# Reading a nanobody interface on a zinc-finger protein

The target is a zinc-finger domain-containing protein from Eubacteriales, possibly one domain of it, and the binder is a nanobody.

Target sequence: MGKTFCRRCLMDEVLGEAEYVHMKEYISAIDDYIKTSEEEYEKRLSICKECDSLINGMCKLCGCFVEIRAAVKTNYCPNKNKYW

Starting nanobody: QVQLQESGGGLVQPGGSLRLSCAASGLPFIFLAMGWFRQAPGKEREFVAMIAASGDVTDYADSVKGRFTISRDNGKNTVYLQMDSLKPEDTAVYYCAAGIDNGGDPRSEKAYGSWGQGTQVTVSS

Residues are numbered sequentially along each chain, not by an antibody scheme. Every structure and outcome here is a computational prediction, and none comes from an assay.

At the start, the binder's CDR1 loop sets L27 against target H22 and F31 against target L15, E19, M23 and F65. In CDR2, A53 and S54 form backbone hydrogen bonds with target G63, while V57 rests on target C62. In CDR3, I100 touches target M23 and Y26, D101 meets target C64, and N102 hydrogen-bonds to target Y26 and N75. Each round mutates the parent sequence, the best design so far.

## CDR1 and the patch around target M23

In the computational model, does F31R+I100N+G103S tighten or loosen the complex? It loosens it greatly, and no reliable pose emerges. Binder F31 and I100 both lay against target M23, so putting charged and polar groups there plausibly spoils a hydrophobic contact.

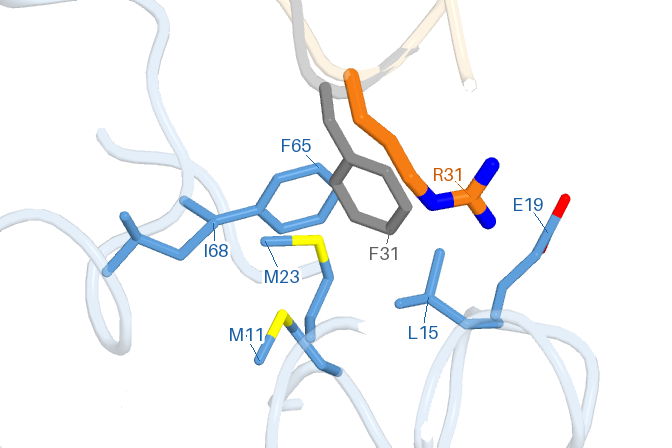
F31R, overlaid on the earlier pose near target L15, M23 and F65, with the old side chain gray, the new one orange and target residues blue. In every panel, a dashed line is a polar contact in that particular model; the description keeps to bonds found in a majority of the models.

What is the net effect on predicted binding of I30V+F31W? A net loss, so the parent stays. Binder W31 keeps target M23 and reaches H22 but gives up L15, E19 and F65, suggesting that the indole is too large for phenylalanine's place. Position 30 only grazes the target either way.

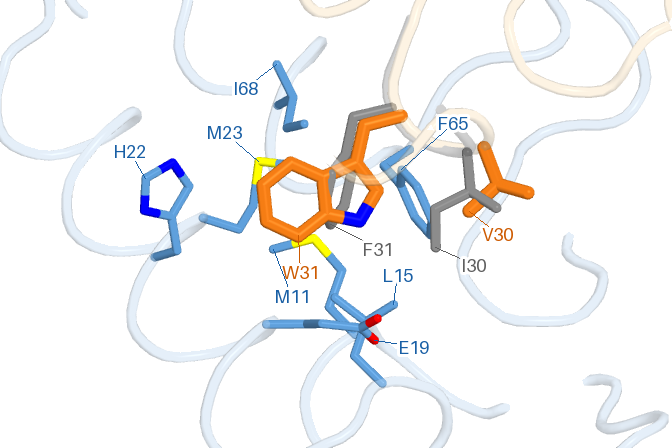
F31W and I30V beside target L15, H22, M23 and F65.

Would one anticipate F31L+D101H+G104N binding less well than the parent? No; better binding is predicted, and this becomes the parent sequence. Where glycine made no lasting contact, binder N104 hydrogen-bonds to target R69 and the backbone of T74 and Y76, and lies against Y76. Binder L31 retains target M23 and F65, and H101 stays on target C64. Binder P28, I30 and G103 pick up target E19, L15 and R69 respectively, though I100 leaves target M23. The new polar anchor is an appealing explanation, but no mutation is tested alone.

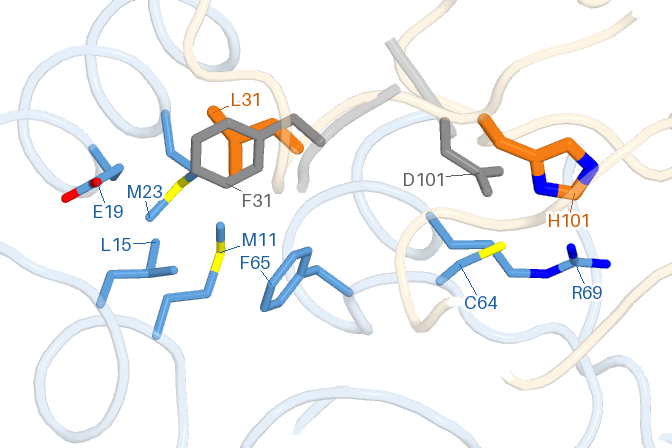
F31L and D101H with target M23, C64 and F65.

## CDR2 and the loop around target G63

Would V57Q+H101S likely compromise the binder's modelled hold? Yes, severely, leaving no dependable pose. Binder V57 covered target C62 and G63, and H101 covered target C64. A polar glutamine and a small serine may both cover this loop poorly.

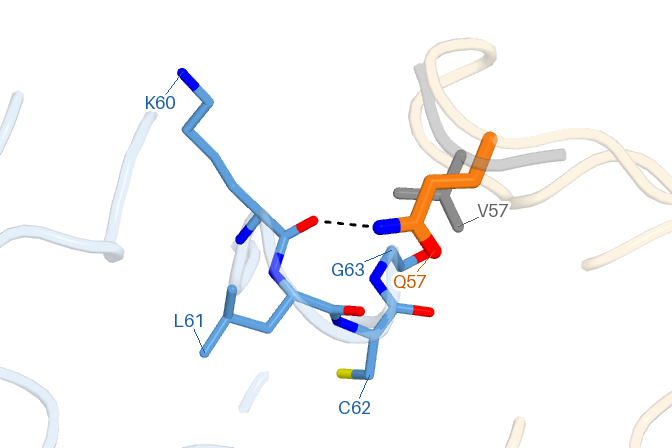
V57Q near target L61, C62 and G63.

Does L27R+A52L+V57M tighten or loosen the modelled complex? It loosens it and is set aside. Binder R27 settles on target H22, and L52 and M57 still touch the target loop, but A53 and N-terminal neighbours no longer sit as before: both A53 and S54 lose their backbone bonds to target G63. Binder I30 also leaves target L15, while I100 regains target M23. The larger CDR2 side chains may hold the backbones apart.

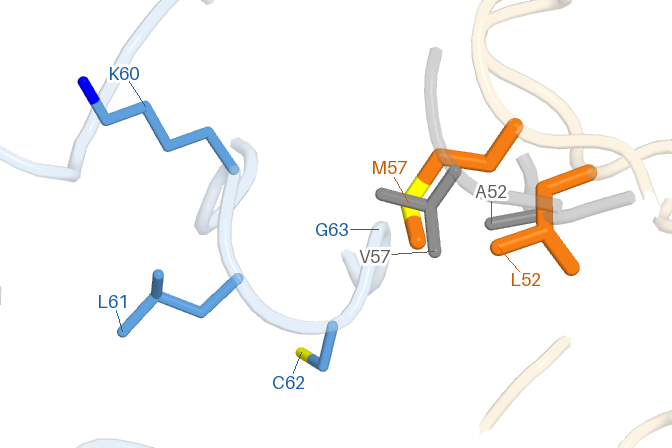
V57M and A52L beside target C62 and G63.

What is the net effect on computed binding of L31M+A52N+G103S? A large loss, with no trustworthy pose. The mutations alter the contact with target M23 and F65, enlarge the binder residue against target G63, and replace a glycine whose backbone bonded to target R69. Their separate effects cannot be told apart.

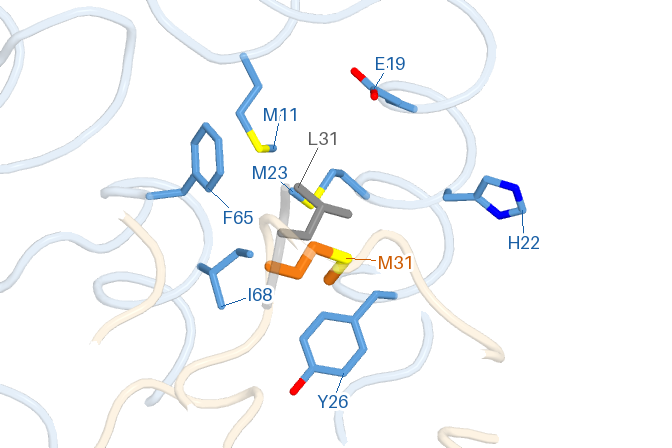
L31M near target M23, Y26 and F65.

## CDR3 between target Y26 and C62

Would H101D+N102Y+E109R be expected to bind less well than the parent? No; it is expected to bind better and is carried forward. Binder Y102 trades asparagine's bonds with target Y26 and N75 for packing on C62 and C64 and a hydrogen bond to the C62 backbone. The restored binder D101 now bonds to target N75, while R109 makes no lasting contact. Tyrosine plausibly suits the spot by offering both a flat ring and a hydroxyl.

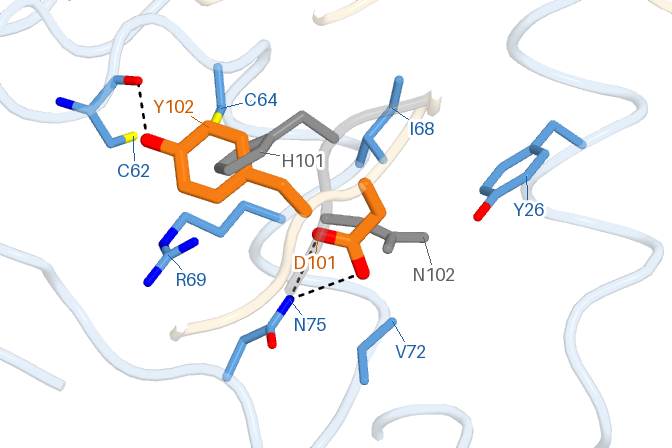
N102Y and H101D with target C62, C64 and N75, the old binder overlaid on the new pose.

Would L27M+D101L likely weaken the predicted hold? Yes, so the parent is kept. Binder M27 touches target H22 as leucine did, but L101 cannot hydrogen-bond to target N75 and merely brushes C64 and I68. Binder Y102 shifts from target C62 and C64 to Y26, I68 and V72, hinting that D101 helps position its neighbour.

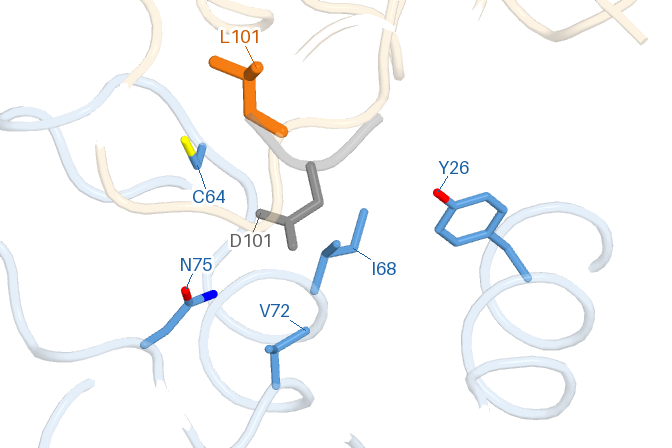
D101L near target C64, I68 and N75.

In the model, does L27F+I100P tighten or loosen the complex? It tightens it, giving a new parent sequence. Binder position 27 moves from target H22 to Y26, an aromatic partner for phenylalanine, and A53 gains target F65. Binder P100 keeps isoleucine's contacts with target Y26 and I68, and its ring may stiffen CDR3 in a useful shape.

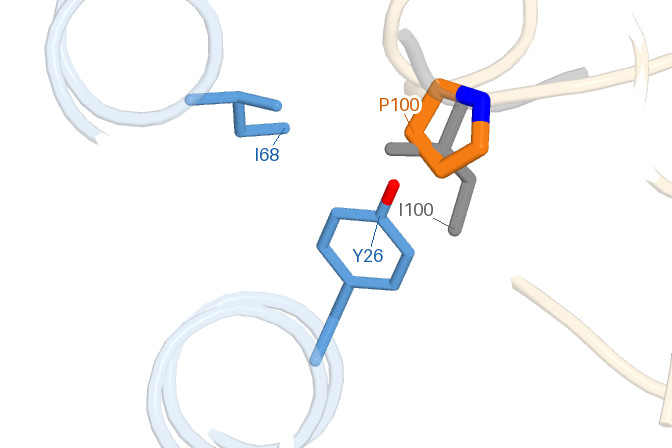
I100P against target Y26 and I68.

## The rim of the interface

What is the net effect on predicted binding of S54Y+V57L+N104H? A heavy loss, and the model cannot place the binder convincingly. Larger side chains at binder 54 and 57 may crowd the target loop from M58 to G63, while histidine may not reproduce N104's bonds to target R69, T74 and Y76.

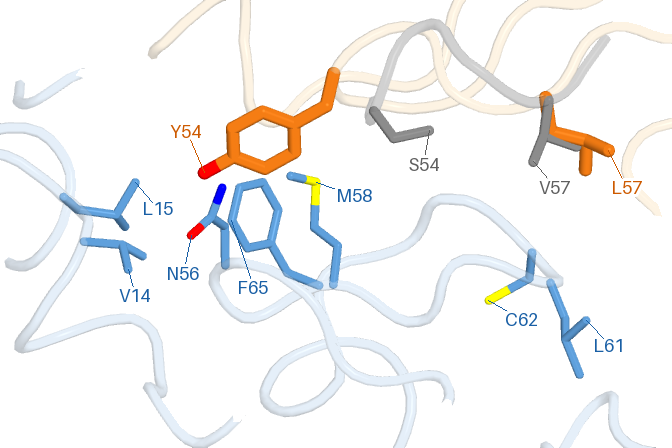
S54Y and V57L, overlaid on the earlier pose near target M58, C62 and F65.

Would one anticipate weaker binding from P28V+L31I+Y102K? Yes, far weaker in the prediction, with no settled pose. Binder P28 lay on target E19 and H22, and L31 on target L15, M23 and F65, where isoleucine's different branching may fit poorly. Lysine at 102 also lacks the ring that covered target C62 and C64.

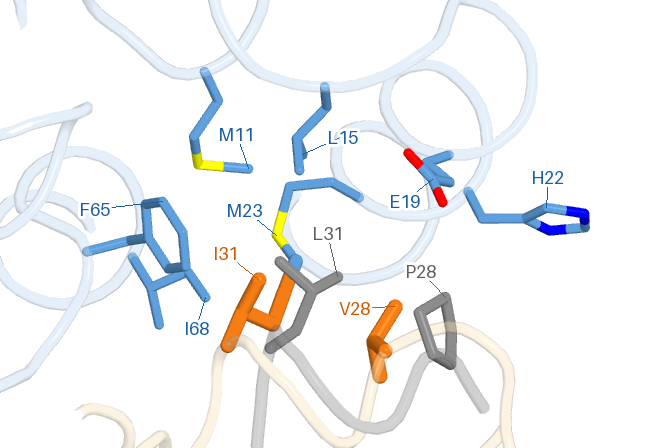
L31I and P28V near target E19, H22, M23 and F65.

Would F27S+V57M+N104S likely compromise the computed hold? Yes, badly, and no credible pose is found. The binder loses its ring against target Y26, lengthens the side chain at target C62 and shortens the one that reached target R69. Any of these could contribute.

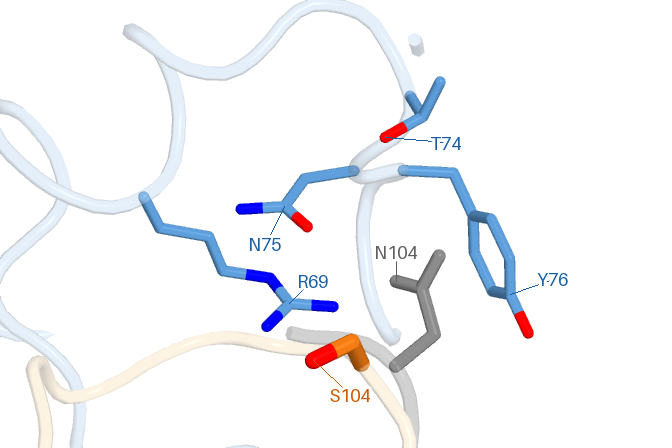
N104S, overlaid on the earlier pose near target R69, T74 and Y76.

Does S54N+G99S+G113E tighten or loosen the predicted complex? It tightens it and becomes the parent sequence. Binder E113 packs against target Y26 and hydrogen-bonds to it, where glycine offered no stable contact, and S99 grazes the same tyrosine. Binder N54 preserves serine's contacts with target M58 and G63, and I30 settles on target L15. Fuller engagement of Y26 is a plausible cause, though the mutations are not separated.

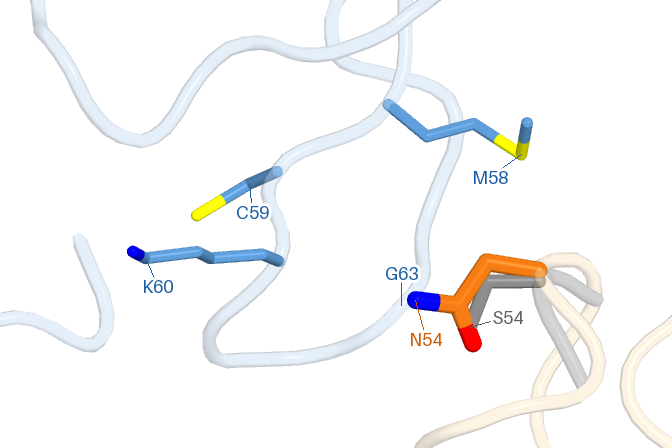
S54N beside target M58 and G63.

## Binder position 100 and its neighbours

What is the net effect on modelled binding of N54T+P100L+N104S? A large loss. Binder T54 keeps the same contacts, but L100 holds target Y26 without I68. Binder S104 bonds to target N75 and Y76 while missing R69 and T74, and Y102 slips off target C62. Hydrogen bonds formed elsewhere apparently do not make up for the lost arrangement.

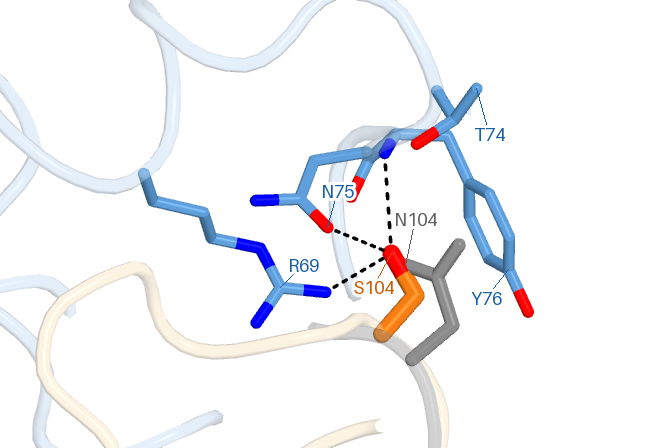
N104S with target R69, T74, N75 and Y76.

Would P28L+L31K+P100Y be expected to bind less well than the parent? Yes, much less well, and its placement is uncertain. Binder K31 brings a charge to the spot beside target L15, M23 and F65, probably a costly place to bury one. Replacing both prolines may also relax the binder's loops.

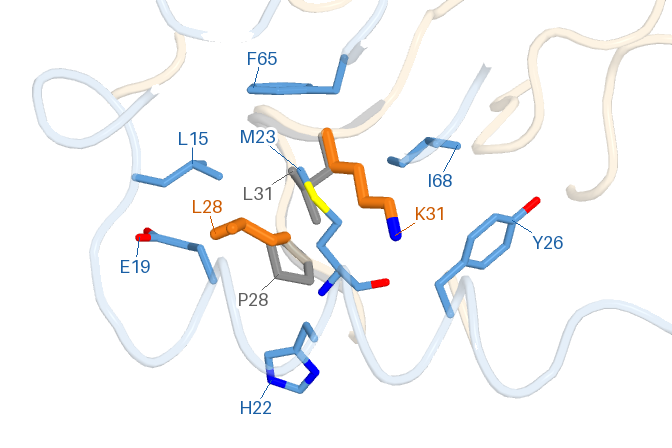
L31K and P28L, overlaid on the earlier pose near target L15, E19, M23 and F65.

Would N54D+P100H+G103I likely compromise the predicted hold? Yes, greatly. Binder D54 retains its contacts, and H100 gains a hydrogen bond to target Y26 but leaves I68. Binder I103 loses the backbone bond to target R69, and Y102 loses its bond to target C62. This turn of CDR3 may depend on the backbone shapes that proline and glycine allow.

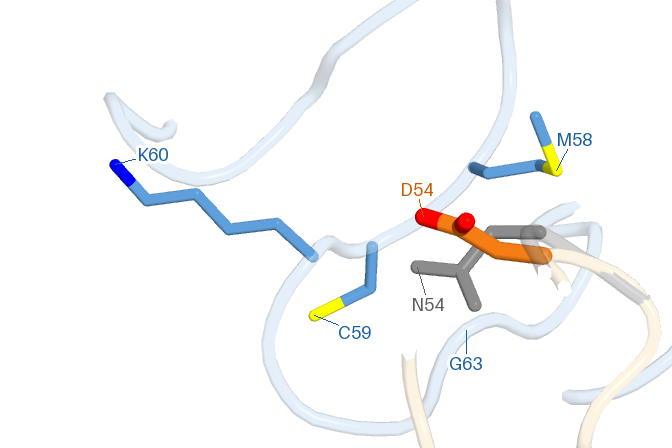
N54D beside target M58, K60 and G63.

In the computational model, does V57Y+P100W+D101K tighten or loosen the complex? It loosens it sharply. Binder Y57 touches target C62 but no longer G63, and W100 bonds to target Y26 but leaves I68. Binder K101 reaches target I34 and V72 and now bonds to N75 through its backbone, while Y102 again abandons target C62. The bulkier residues seem to win new contacts by displacing better ones.

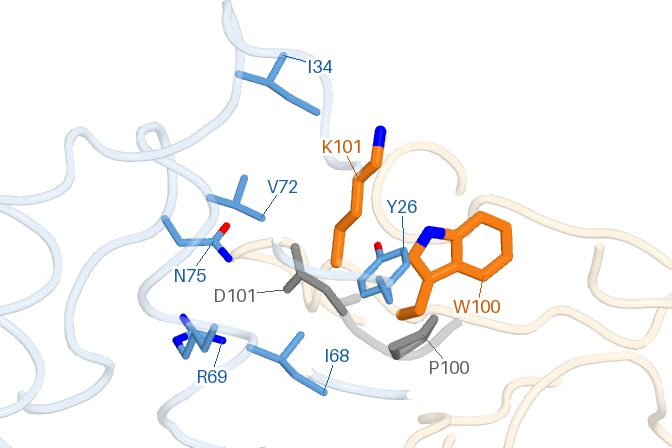
D101K and P100W with target Y26, I34, I68, V72 and N75.

What is the net effect on predicted binding of P100Y+Y102I+N104V? A steep loss, with no reliable pose. Isoleucine and valine cannot supply the side-chain hydrogen bonds available to binder Y102 and N104, which plausibly frees CDR3 from target C62 and R69. The proline against target I68 is gone as well.

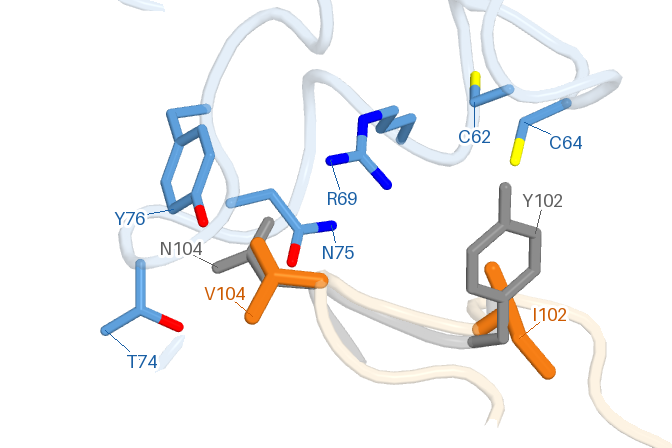
N104V and Y102I, overlaid on the earlier pose near target C62, C64, R69 and Y76.

## The assembled interface

The best design overall is the parent formed by S54N+G99S+G113E. Relative to the start it carries L27F+F31L+S54N+G99S+I100P+N102Y+G104N+E109R+G113E, with position 101 back at aspartate. It is predicted to bind far better than the starting design, and its interface is modelled with confidence.

Final nanobody: QVQLQESGGGLVQPGGSLRLSCAASGFPFILLAMGWFRQAPGKEREFVAMIAANGDVTDYADSVKGRFTISRDNGKNTVYLQMDSLKPEDTAVYYCAASPDYGNDPRSRKAYESWGQGTQVTVSS

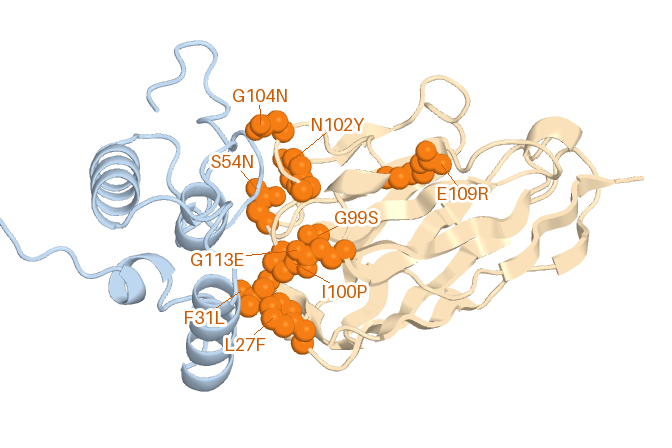
The whole final complex, with the target pale blue, the binder pale orange and side chains that differ from the start as orange spheres.

## What this target wants

Because mutations came in groups, these preferences are inferences. In CDR1, the predictions favor leucine at binder 31 against target L15, M23 and F65, flanked by P28 and I30. Around target Y26 they favor an aromatic F27, a hydrogen-bonding E113 and a compact P100 that also touches target I68.

In CDR2 they favor a close backbone approach to target G63, with a small A52, serine or asparagine at 54, and valine at 57. In CDR3 they favor D101 bonding to target N75, Y102 bonding to the target C62 backbone, glycine at 103, and asparagine at 104 linking target R69, T74 and Y76.

They argue against charge or extra bulk at binder 31, larger residues at 52 and 57, bulky replacements for P100, any side chain at 103, and substitutions that pull Y102 from target C62 or N104 from target R69.